The target is a ChrR-like cupin domain-containing protein from Actinomycetes, and the binder is a nanobody, a single antibody domain that grips with three loops, CDR1, CDR2 and CDR3. Cupins are compact proteins built around a barrel of β-strands. No laboratory measurement supports anything said here about structure or binding: poses and outcomes alike are computed predictions.

The target's sequence is: MADAAETGDGLVRSNDKLCSSMAERGLHLFDVANTPFEPARRRPTSTGTEEEHRKQSAGVEHKWLIFPEPDEDRPPVVIIKFPPGYRFPCHWHSEGEFVVVLKGSMTIGDQKVGPGGMAWTDARTIYGAESAGPEGVEFLLFRRAFATTTVVEGEPGD

The starting nanobody is: QVQLQESGGGLVQAGGSLRLSCAASERTYSILRMGWFRQAPGREREFLAQIRPYRGKTYYAESVKDRTTISRDNAKNTVYLEMNNLNADDTGIYFCAAVVPTLDGDLNYYDYWGQGTQVTVSS

Here is the predicted structure of the unmutated complex.
Amino acid sequence: MADAAETGDGLVRSNDKLCSSMAERGLHLFDVANTPFEPARRRPTSTGTEEEHRKQSAGVEHKWLIFPEPDEDRPPVVIIKFPPGYRFPCHWHSEGEFVVVLKGSMTIGDQKVGPGGMAWTDARTIYGAESAGPEGVEFLLFRRAFATTTVVEGEPGD
Amino acid sequence: QVQLQESGGGLVQAGGSLRLSCAASERTYSILRMGWFRQAPGREREFLAQIRPYRGKTYYAESVKDRTTISRDNAKNTVYLEMNNLNADDTGIYFCAAVVPTLDGDLNYYDYWGQGTQVTVSS
Repeated sequence: MADAAETGDGLVRSNDKLCSSMAERGLHLFDVANTPFEPARRRPTSTGTEEEHRKQSAGVEHKWLIFPEPDEDRPPVVIIKFPPGYRFPCHWHSEGEFVVVLKGSMTIGDQKVGPGGMAWTDARTIYGAESAGPEGVEFLLFRRAFATTTVVEGEPGD
Repeated sequence: QVQLQESGGGLVQAGGSLRLSCAASERTYSILRMGWFRQAPGREREFLAQIRPYRGKTYYAESVKDRTTISRDNAKNTVYLEMNNLNADDTGIYFCAAVVPTLDGDLNYYDYWGQGTQVTVSS
């Protein structure tokens, strides 16, 4: 090409060909602003009481970006919104997870995390409680894979 | 809460085809998996087909896969079941069901069920 022959650096450059191989791969752009929040779904399960599940999901909203499909080579990715006053007890997950606070704040154990704050939690690490700040919190959650959550029995006040 | 409404049932001739619809009260893009089941009189509910509406991936019960198609139209929040070459053993109530995305739990546990639509195959 004329541009490549004239550059003098030995590289062939073409803007019209730069990303052709990317067009054949699964590039996925997320329209986060136009993806709605939805109420967290209550699921009938064999664990915990209905009252506990109802309390743990009350006022929680999710914005799913990547659905939790274990047989797909994609991690679950969701934006979660906790209302003011929300508290989740000490717990652990079967997979590691990454969190980025987007708006508001949350306290994890005794650590306060504000906008731009980030945390990684190794799989099977007991942590928490988690509580939303006075304006609530909105955070991105990424997990290595689809995971289970186990609440630690014997929380204070039980 | 996801509400599901089946339609398209009724009387069908043996050797004929059926096309059932399941309208969801929420965006199908937001539903993890949707499935079709049926229940013949005196028998247990039988899985037929499942679709992941977001990406369109489909799964079929072995017994019906050669004559059954599940599809979706996300613009209409609707999932369809087409089944060909019907016979008397296909008579029953056909149910639509949905799995919602969650951070944990069994992803094959169907959280919500429609009321079902009767299909009767006659000779």

Residues are numbered sequentially along each chain. The target's site has three characters. A basic stretch, Arg41 to Arg43, runs into Pro44, Thr45 and Ser46. An acidic stretch holds Glu69, Asp71 and Glu72. A greasy patch includes Trp64, Phe67, Pro68, Pro70 and Phe146. In the starting pose, the binder's Arg33 and Arg52 face the acids, its Leu32, Pro101, Leu103 and Leu107 cover greasy surface, and its Asp111 pairs with target Arg43. This nanobody is the best design so far, the one the first mutant is judged against.

What happens when alanine takes the place of Arg55 in CDR2 and glycine the place of Asp111 in CDR3? Predicted binding is greatly reduced, and the starting design stays in front. Arg55 had paired with target Glu72, although it also sat close to the like-charged Arg74, and Asp111 had paired with target Arg43. The mutant has no trustworthy pose, so its new contacts are unknown. A likely reason is that neither small, uncharged replacement can form a salt bridge.

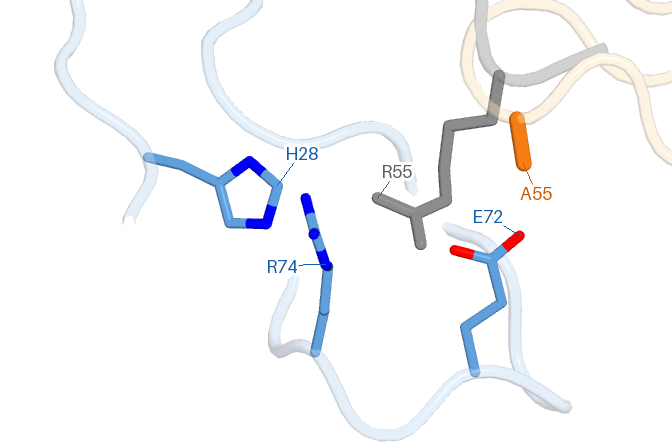
Alanine in place of Arg55 (old side chain gray, new one orange, target residues blue), laid onto the earlier design's pose near target His28, Glu72 and Arg74. Each close-up shows one of several predicted models, with close polar atoms joined by dashes; the description keeps to bonds found in a majority of the models.

What if histidine replaces Tyr29 in CDR1, while alanine replaces Gly105 and glutamate replaces Asp106, both in CDR3? Predicted affinity decreases sharply, so the mutant is set aside. Tyr29 had only grazed target Phe67, and Gly105 only Phe146. Asp106 had bonded to Arg43 through its backbone, which a new side chain does not remove directly. With no dependable pose for the mutant, the contacts leave this large drop unexplained.

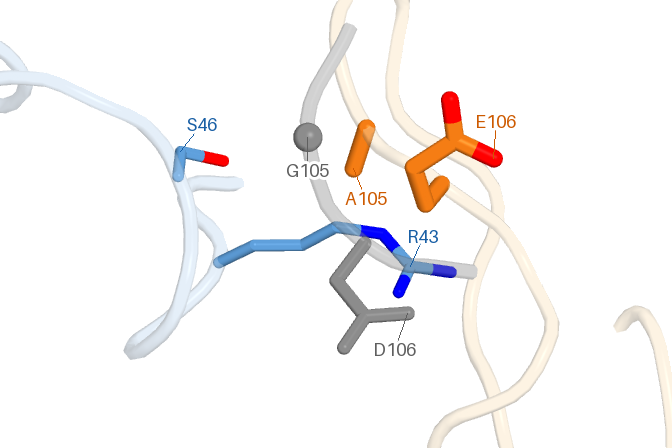
Glutamate in place of Asp106 and alanine in place of Gly105, with target Arg43 and Ser46.

How does the starting design respond to phenylalanine in place of Tyr59 in CDR2, with glycine in place of Thr102 and tryptophan in place of Asp104 in CDR3? It loses much of its predicted binding and remains the best design so far without these mutations. Tyr59 had hydrogen-bonded to target Asp71, Thr102 had rested against Arg43, and the Asp104 side chain had bonded to the backbone of Thr149 while touching Thr148. The mutant's own arrangement is unclear. Probably polar groups are missed: phenylalanine has no hydroxyl, and tryptophan has no acid.

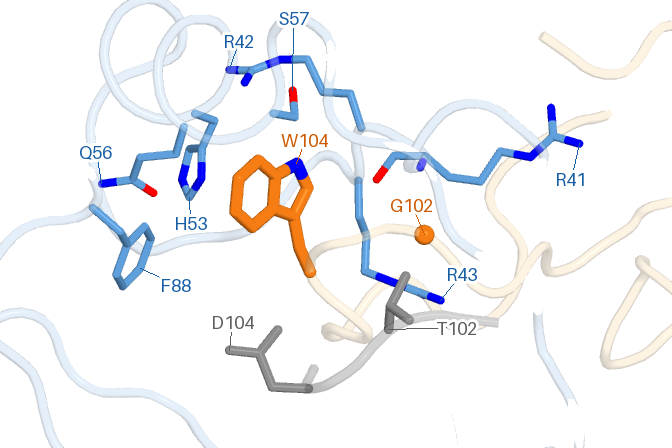
Tryptophan in place of Asp104 and glycine in place of Thr102, laid onto the earlier design's pose near target Arg41, Arg42, Arg43, His53, Gln56, Ser57 and Phe88.

Can lysine stand in for Arg52 in CDR2 while asparagine stands in for Asp104 in CDR3? Not according to the prediction: affinity decreases by a wide margin, and the mutant is dropped. Arg52 had formed salt bridges with target Glu69, Asp71 and Glu72, and Asp104 had held Thr148 and the backbone of Thr149. No reliable pose shows what replaces them. Lysine keeps the positive charge but has fewer hydrogen-bonding groups than arginine, which may matter beside three acids.

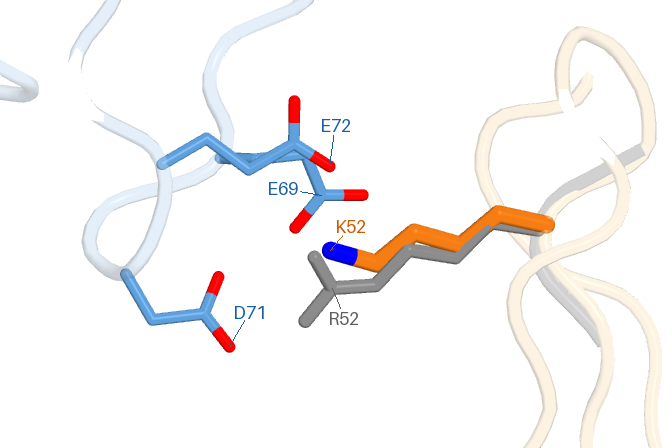
Lysine in place of Arg52, laid onto the earlier design's pose near target Glu69, Asp71 and Glu72.

What is the effect of tyrosine in place of Glu26 in CDR1 together with serine in place of Asp104 in CDR3? Predicted binding is much reduced, and the starting design is kept. Glu26 had a mixed position, paired with target Arg41 but near the like-charged Glu38. Asp104 had its usual contacts with Thr148 and Thr149. The mutant's pose cannot be trusted. Both mutations remove a negative charge, a plausible cost against a target surface rich in arginine.

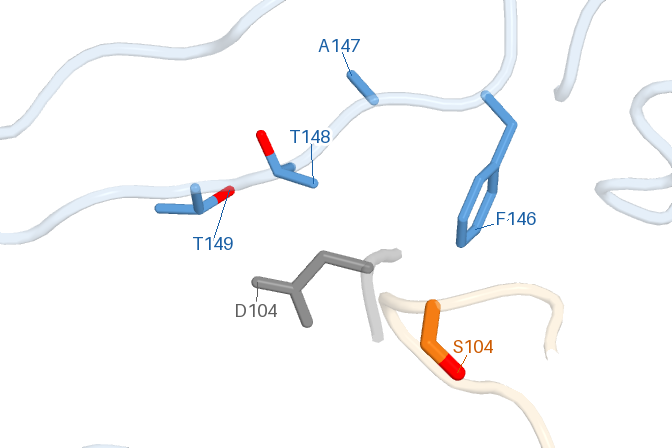
Serine in place of Asp104, laid onto the earlier design's pose near target Phe146, Ala147, Thr148 and Thr149.

Suppose three CDR3 residues change at once: isoleucine in place of Leu103, tyrosine in place of Asp104 and glutamine in place of Asp106. Does the loop still serve? Predicted affinity falls steeply, and nothing is carried forward. Leu103 had covered target Trp64 and Arg143, Asp104 had bonded to the backbone of Thr149, and Asp106 had reached Arg43 through its own backbone. Where the new side chains go is uncertain. Isoleucine closely resembles leucine, so the loss of two acids is the likelier problem, though the mutations are not separated.

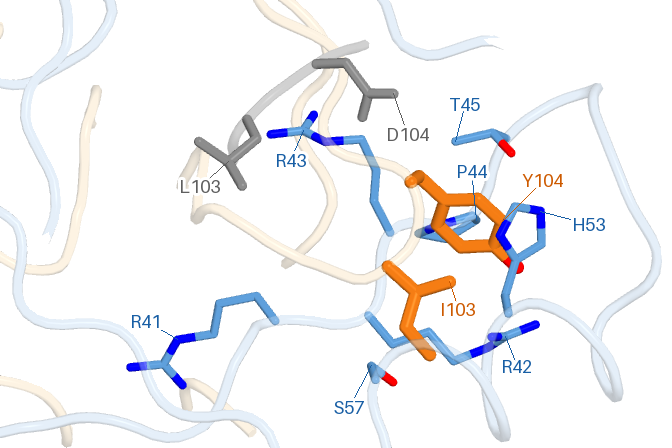
Isoleucine in place of Leu103 and tyrosine in place of Asp104, laid onto the earlier design's pose near target Arg41, Arg42, Arg43, Pro44, Thr45, His53 and Ser57.

What do serine in place of Tyr29 and alanine in place of Leu32, both in CDR1, do alongside tryptophan in place of Leu103 in CDR3? They bring a large reduction in predicted binding, and the best design so far is unchanged. Leu32 had lain against target Phe67 and Glu69, and Leu103 against Trp64 and Arg143, while Tyr29 had contributed little. The mutant is not placed with confidence. The fit may suffer from size, since alanine is smaller than leucine and tryptophan much larger.

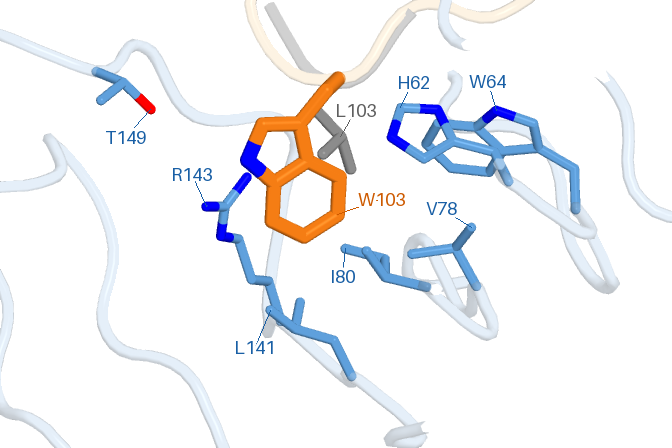
Tryptophan in place of Leu103, with target His62, Trp64, Val78, Ile80, Leu141, Arg143 and Thr149.

Does CDR3 accept proline in place of Leu107 and tryptophan in place of Tyr109? As a pair, no: predicted affinity decreases greatly, and the mutant goes no further. Leu107 had covered target Pro70 and Phe146. Tyr109 had leaned on Pro44 and bonded to Arg43 through its backbone. No firm pose is available for comparison. Tryptophan's extra bulk is one possible cause, but this pair cannot show which mutation does the harm.

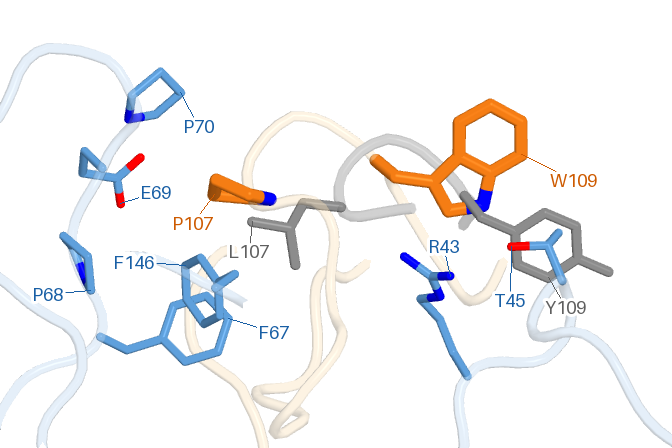
Proline in place of Leu107 and tryptophan in place of Tyr109, with target Arg43, Thr45, Phe67, Pro68, Glu69, Pro70 and Phe146.

What follows from tyrosine in place of Arg52 in CDR2 and methionine in place of Asp104 in CDR3? Much weaker predicted binding follows, so the starting design holds its place. Arg52 had been the partner of target Glu69, Asp71 and Glu72, and Asp104 that of Thr148 and Thr149. The mutant's contacts cannot be read reliably. Both replacements are uncharged, so the salt bridges of Arg52 cannot form again, which probably contributes.

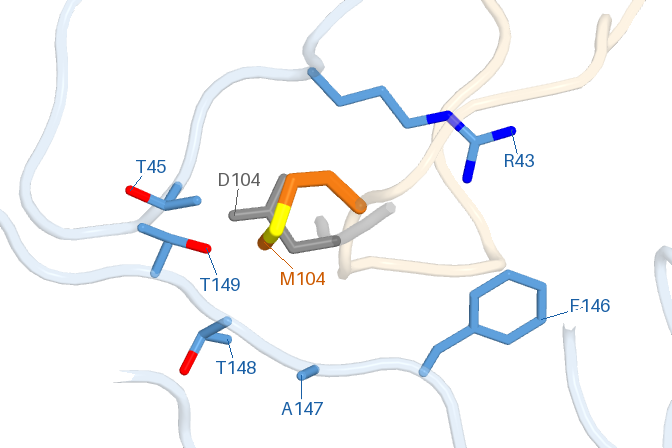
Methionine in place of Asp104, with target Arg43, Thr45, Phe146, Ala147, Thr148 and Thr149.

How does the design fare with glutamine in place of Tyr59 in CDR2, plus threonine in place of Pro101 and isoleucine in place of Leu107 in CDR3? Predicted binding is strongly reduced, and the mutant is discarded. Tyr59 had hydrogen-bonded to target Asp71, Pro101 had nestled among Trp64, Phe67 and Pro68, and Leu107 had covered Pro70 and Phe146. The new pose is too uncertain to interpret. Threonine is more polar than proline, perhaps a poorer match for that greasy surface.

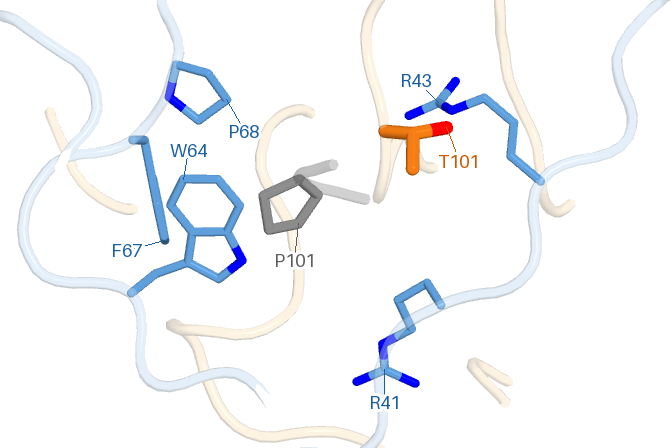
Threonine in place of Pro101, laid onto the earlier design's pose near target Arg41, Arg43, Trp64, Phe67 and Pro68.

And with serine in place of Tyr29 in CDR1 and valine in place of Asp104 in CDR3? Again predicted affinity drops far below that of the best design so far, which stands. Tyr29 had merely grazed target Phe67, whereas the Asp104 side chain had bonded to the backbone of Thr149. The mutant offers no dependable view of either site. Valine's side chain cannot hydrogen-bond at all, a probable part of the loss.

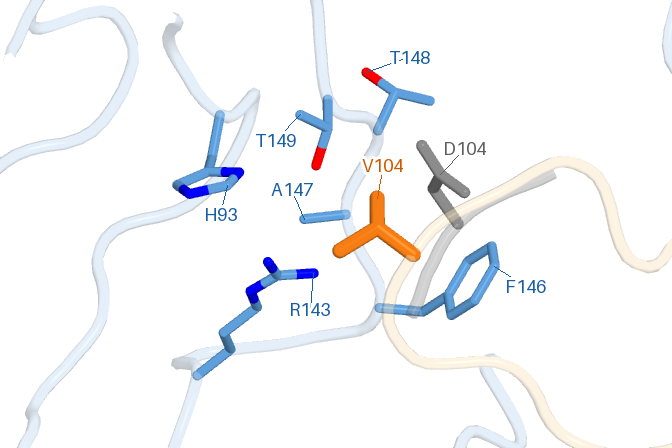
Valine in place of Asp104, laid onto the earlier design's pose near target His93, Arg143, Phe146, Ala147, Thr148 and Thr149.

What if CDR1 changes in three places, with asparagine in place of Tyr29, arginine in place of Leu32 and lysine in place of Arg33? The prediction is a severe loss of binding, and the starting design remains the reference. Leu32 had lain on target Phe67 and Glu69, and Arg33 had paired with Glu69. The mutant's pose is unresolved. Lysine at least keeps Arg33's charge, while arginine brings a charge to the place where leucine had met a greasy ring, a likely mismatch.

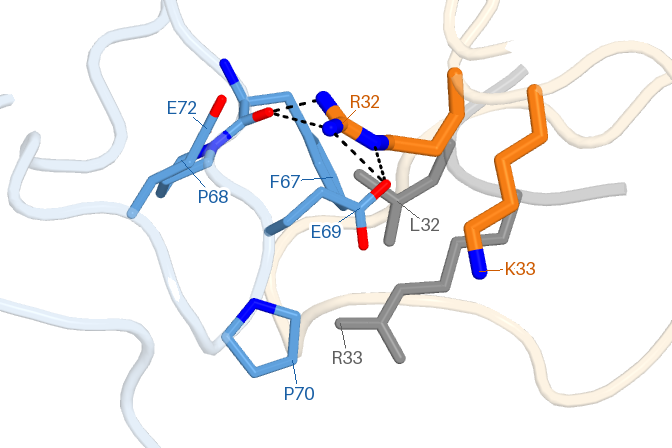
Arginine in place of Leu32 and lysine in place of Arg33, with target Phe67, Pro68, Glu69, Pro70 and Glu72.

What do isoleucine in place of Leu32 in CDR1 and glutamate in place of Asp111 in CDR3 do? Predicted binding is improved, and this mutant becomes the best design so far. Ile32 still covers target Phe67 but leaves Glu69, and Glu111 pairs with Arg41 where Asp111 had paired with Arg43. Elsewhere, Thr28 now touches Pro39, and Tyr29 touches Glu38 and Pro39. In exchange, Glu26 loses its pairing with Arg41 along with its awkward closeness to Glu38, and Tyr54 leaves Phe67. Both mutations preserve the side chain's character, greasy or acidic, which may be why they are tolerated. Their shares in the gain are unknown.

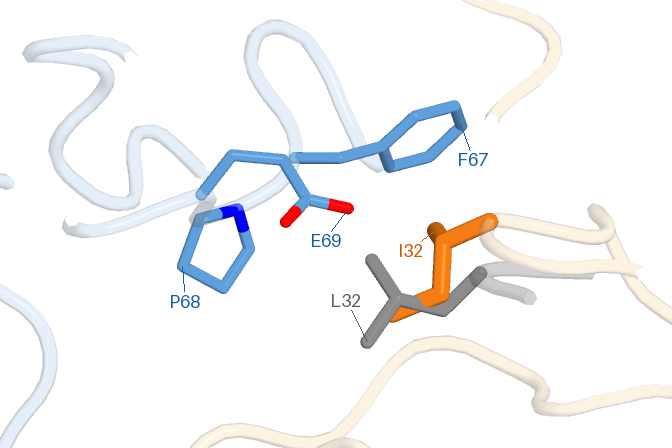
Isoleucine in place of Leu32, with target Phe67, Pro68 and Glu69.

Starting now from that mutant, what happens with tyrosine in place of Gly105 and glutamate in place of Tyr109, both in CDR3? Predicted affinity decreases heavily, and the new mutant is not adopted. Gly105 had made only light contact with target Arg43, Thr45, Ser46 and Phe146, and Tyr109 had rested on Arg43 and Pro44. The mutant's pose is not reliable. Tyrosine is far bulkier than glycine, so crowding is a reasonable suspicion.

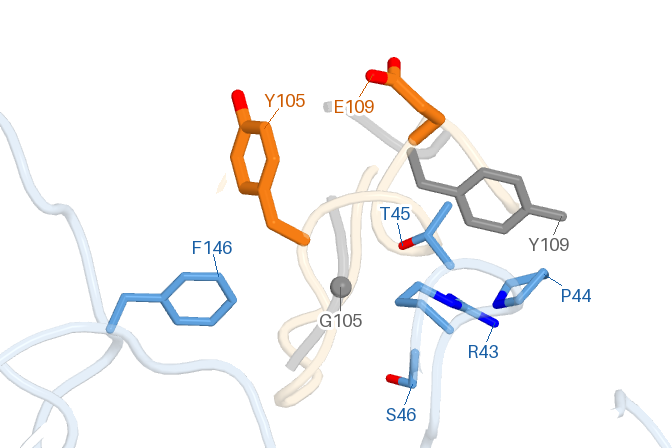
Tyrosine in place of Gly105 and glutamate in place of Tyr109, laid onto the earlier design's pose near target Arg43, Pro44, Thr45, Ser46 and Phe146.

What comes of serine in place of Pro53 in CDR2, with proline in place of Leu107 and aspartate in place of Glu111 in CDR3? Predicted affinity increases, and all three mutations are carried forward. Position 53 has no lasting target contact before or after. Pro107 still covers target Pro70 and Phe146, as Leu107 did. Asp111, the starting residue restored, pairs with both Arg41 and Arg43, where Glu111 had paired with Arg41 alone. Tyr29 also gains a hydrogen bond to the backbone of Pro39, Asp106 touches Thr45, and Thr102 trades a bond to Arg41's backbone for one to Arg43. The second salt bridge may help, but the three mutations are not tested apart.

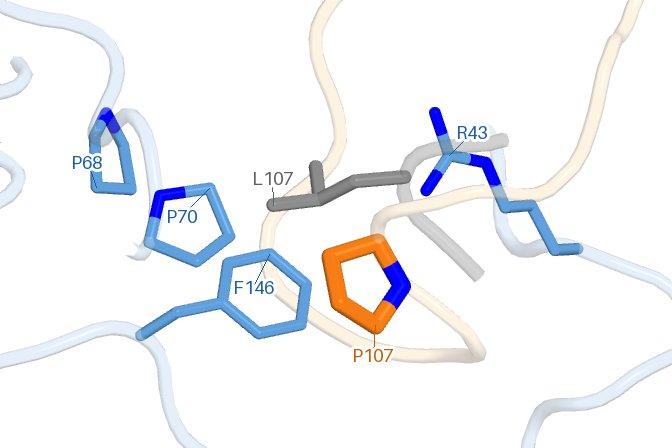
Proline in place of Leu107, with target Arg43, Pro68, Pro70 and Phe146.

Can this newest design take lysine in place of Tyr29 in CDR1 and asparagine in place of Tyr59 in CDR2? Predicted binding is reduced, and the mutations are not kept. Tyr29 had touched target Glu38, Pro39 and Arg41 and bonded to Pro39's backbone, while Tyr59 had bonded to Asp71. Neither replacement holds a steady contact. Thr28 also leaves Pro39, Ser30 loses its backbone bond to Glu38, and Arg52 loses its salt bridge with Glu69; Tyr54 reaching His28 is the only gain. Lysine has no aromatic ring to lay on Pro39, which may explain part of the loss.

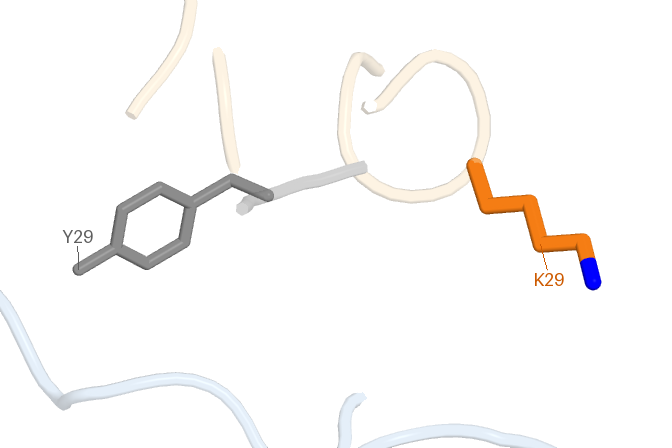
Lysine in place of Tyr29, with the old binder laid onto the new pose and no target residue close enough to be drawn.

What if glutamate replaces Tyr29 in CDR1 and tyrosine replaces Asp104 in CDR3? Predicted affinity is far lower, and the best design so far stays as it was. Asp104 had by now paired with target Arg42 and bonded to Ser46 and to Thr149's backbone, besides touching Thr148. Tyr104 merely rests on Arg42 and Thr149. Glu29 keeps only Glu38, a residue of like charge. Thr28, Thr102 and Leu103 each lose a contact as well, while Tyr54 gains His28 and Val100 gains Arg41. The missing negative charge beside Arg42 is a likely cause.

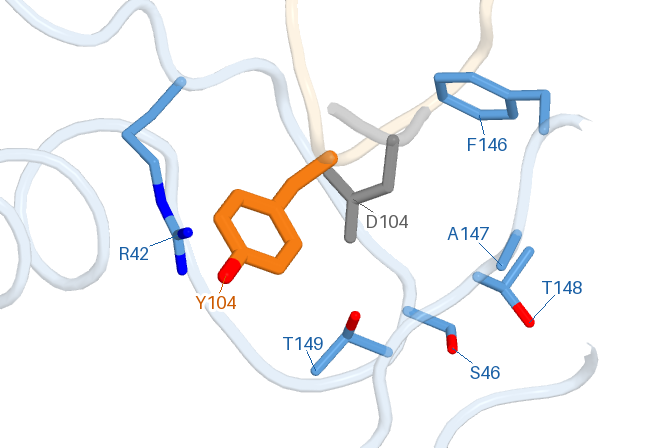
Tyrosine in place of Asp104, with target Arg42, Ser46, Phe146, Ala147, Thr148 and Thr149.

How do asparagine in place of Asp111 and proline in place of Tyr112 suit the end of CDR3? Poorly, by prediction: binding is reduced, though not drastically, and the mutant is rejected. Asp111 had paired with target Arg41 and Arg43, and Tyr112 had only skimmed Arg41. Both positions now lack steady contact. Val100 and Thr102 move onto Arg41 and Leu103 onto Ile80, but Thr28 leaves Pro39, Tyr29 loses its bond to Pro39's backbone, and Asp106 loses its backbone bond to Thr45. Asparagine is neutral, so it cannot restore the salt bridges, a probable reason for the drop.

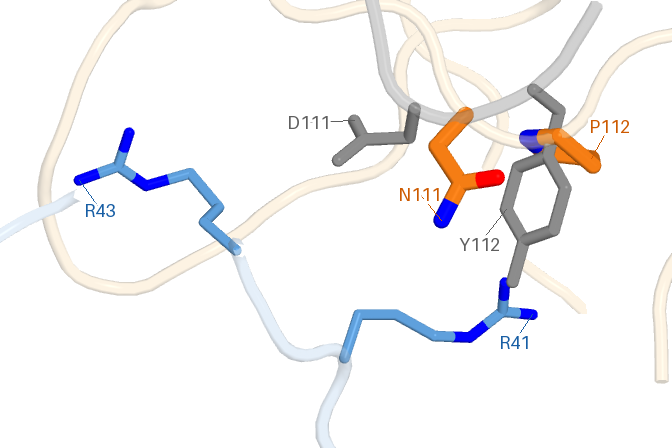
Asparagine in place of Asp111 and proline in place of Tyr112, with target Arg41 and Arg43.

The best design overall is therefore the mutant that brought in Ser53 and Pro107 and restored Asp111. It differs from the starting nanobody by three mutations: isoleucine in place of Leu32, serine in place of Pro53 and proline in place of Leu107. Its predicted binding is far better than the start's, and its modelled interface is moderately confident. Its sequence is: QVQLQESGGGLVQAGGSLRLSCAASERTYSIIRMGWFRQAPGREREFLAQIRSYRGKTYYAESVKDRTTISRDNAKNTVYLEMNNLNADDTGIYFCAAVVPTLDGDPNYYDYWGQGTQVTVSS

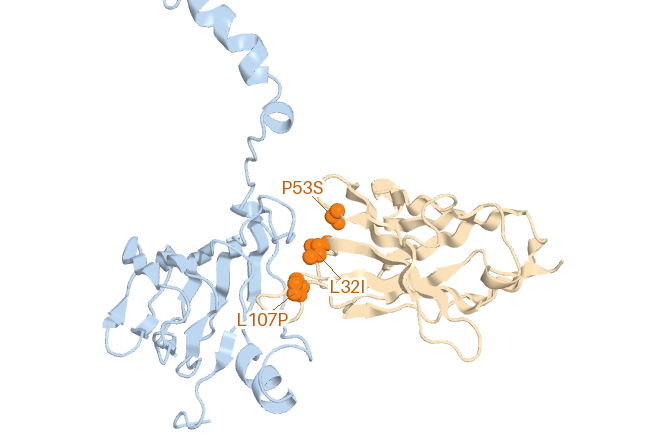
The whole final complex, with the target pale blue, the binder pale orange, and the side chains that differ from the start shown as orange spheres.

What does this target want from a binder? The predictions favor matching each part of the site in kind. Against the arginines at 41 to 43, they favor acids in CDR3. Every replacement of Asp104 accompanies a large predicted loss, though always with another mutation alongside. At position 111, both aspartate and glutamate appear in improved designs, while glycine and asparagine appear only in weaker ones.

Against the target's acids, the predictions favor arginine at 33 and 52 and tyrosine at 59, whose hydroxyl reaches Asp71. Even lysine at 33 or 52 appears only in much weaker mutants, again in company.

Over the greasy patch, position 32 suits a branched, greasy side chain such as isoleucine, not alanine or arginine. Pro101 and Leu103 are best left alone. Proline at 107 belongs to the best design, yet it also appears in a much weaker pair with tryptophan at 109, so its value may depend on its surroundings. Tyrosine looks the safest choice at 109, and at 29, where it lies along Glu38 and Pro39.

What to avoid, then, is giving up charge opposite charge, putting charge on greasy surface, or adding bulk at Gly105. Most mutations were tried in groups, so these are leanings drawn from predictions, not settled rules.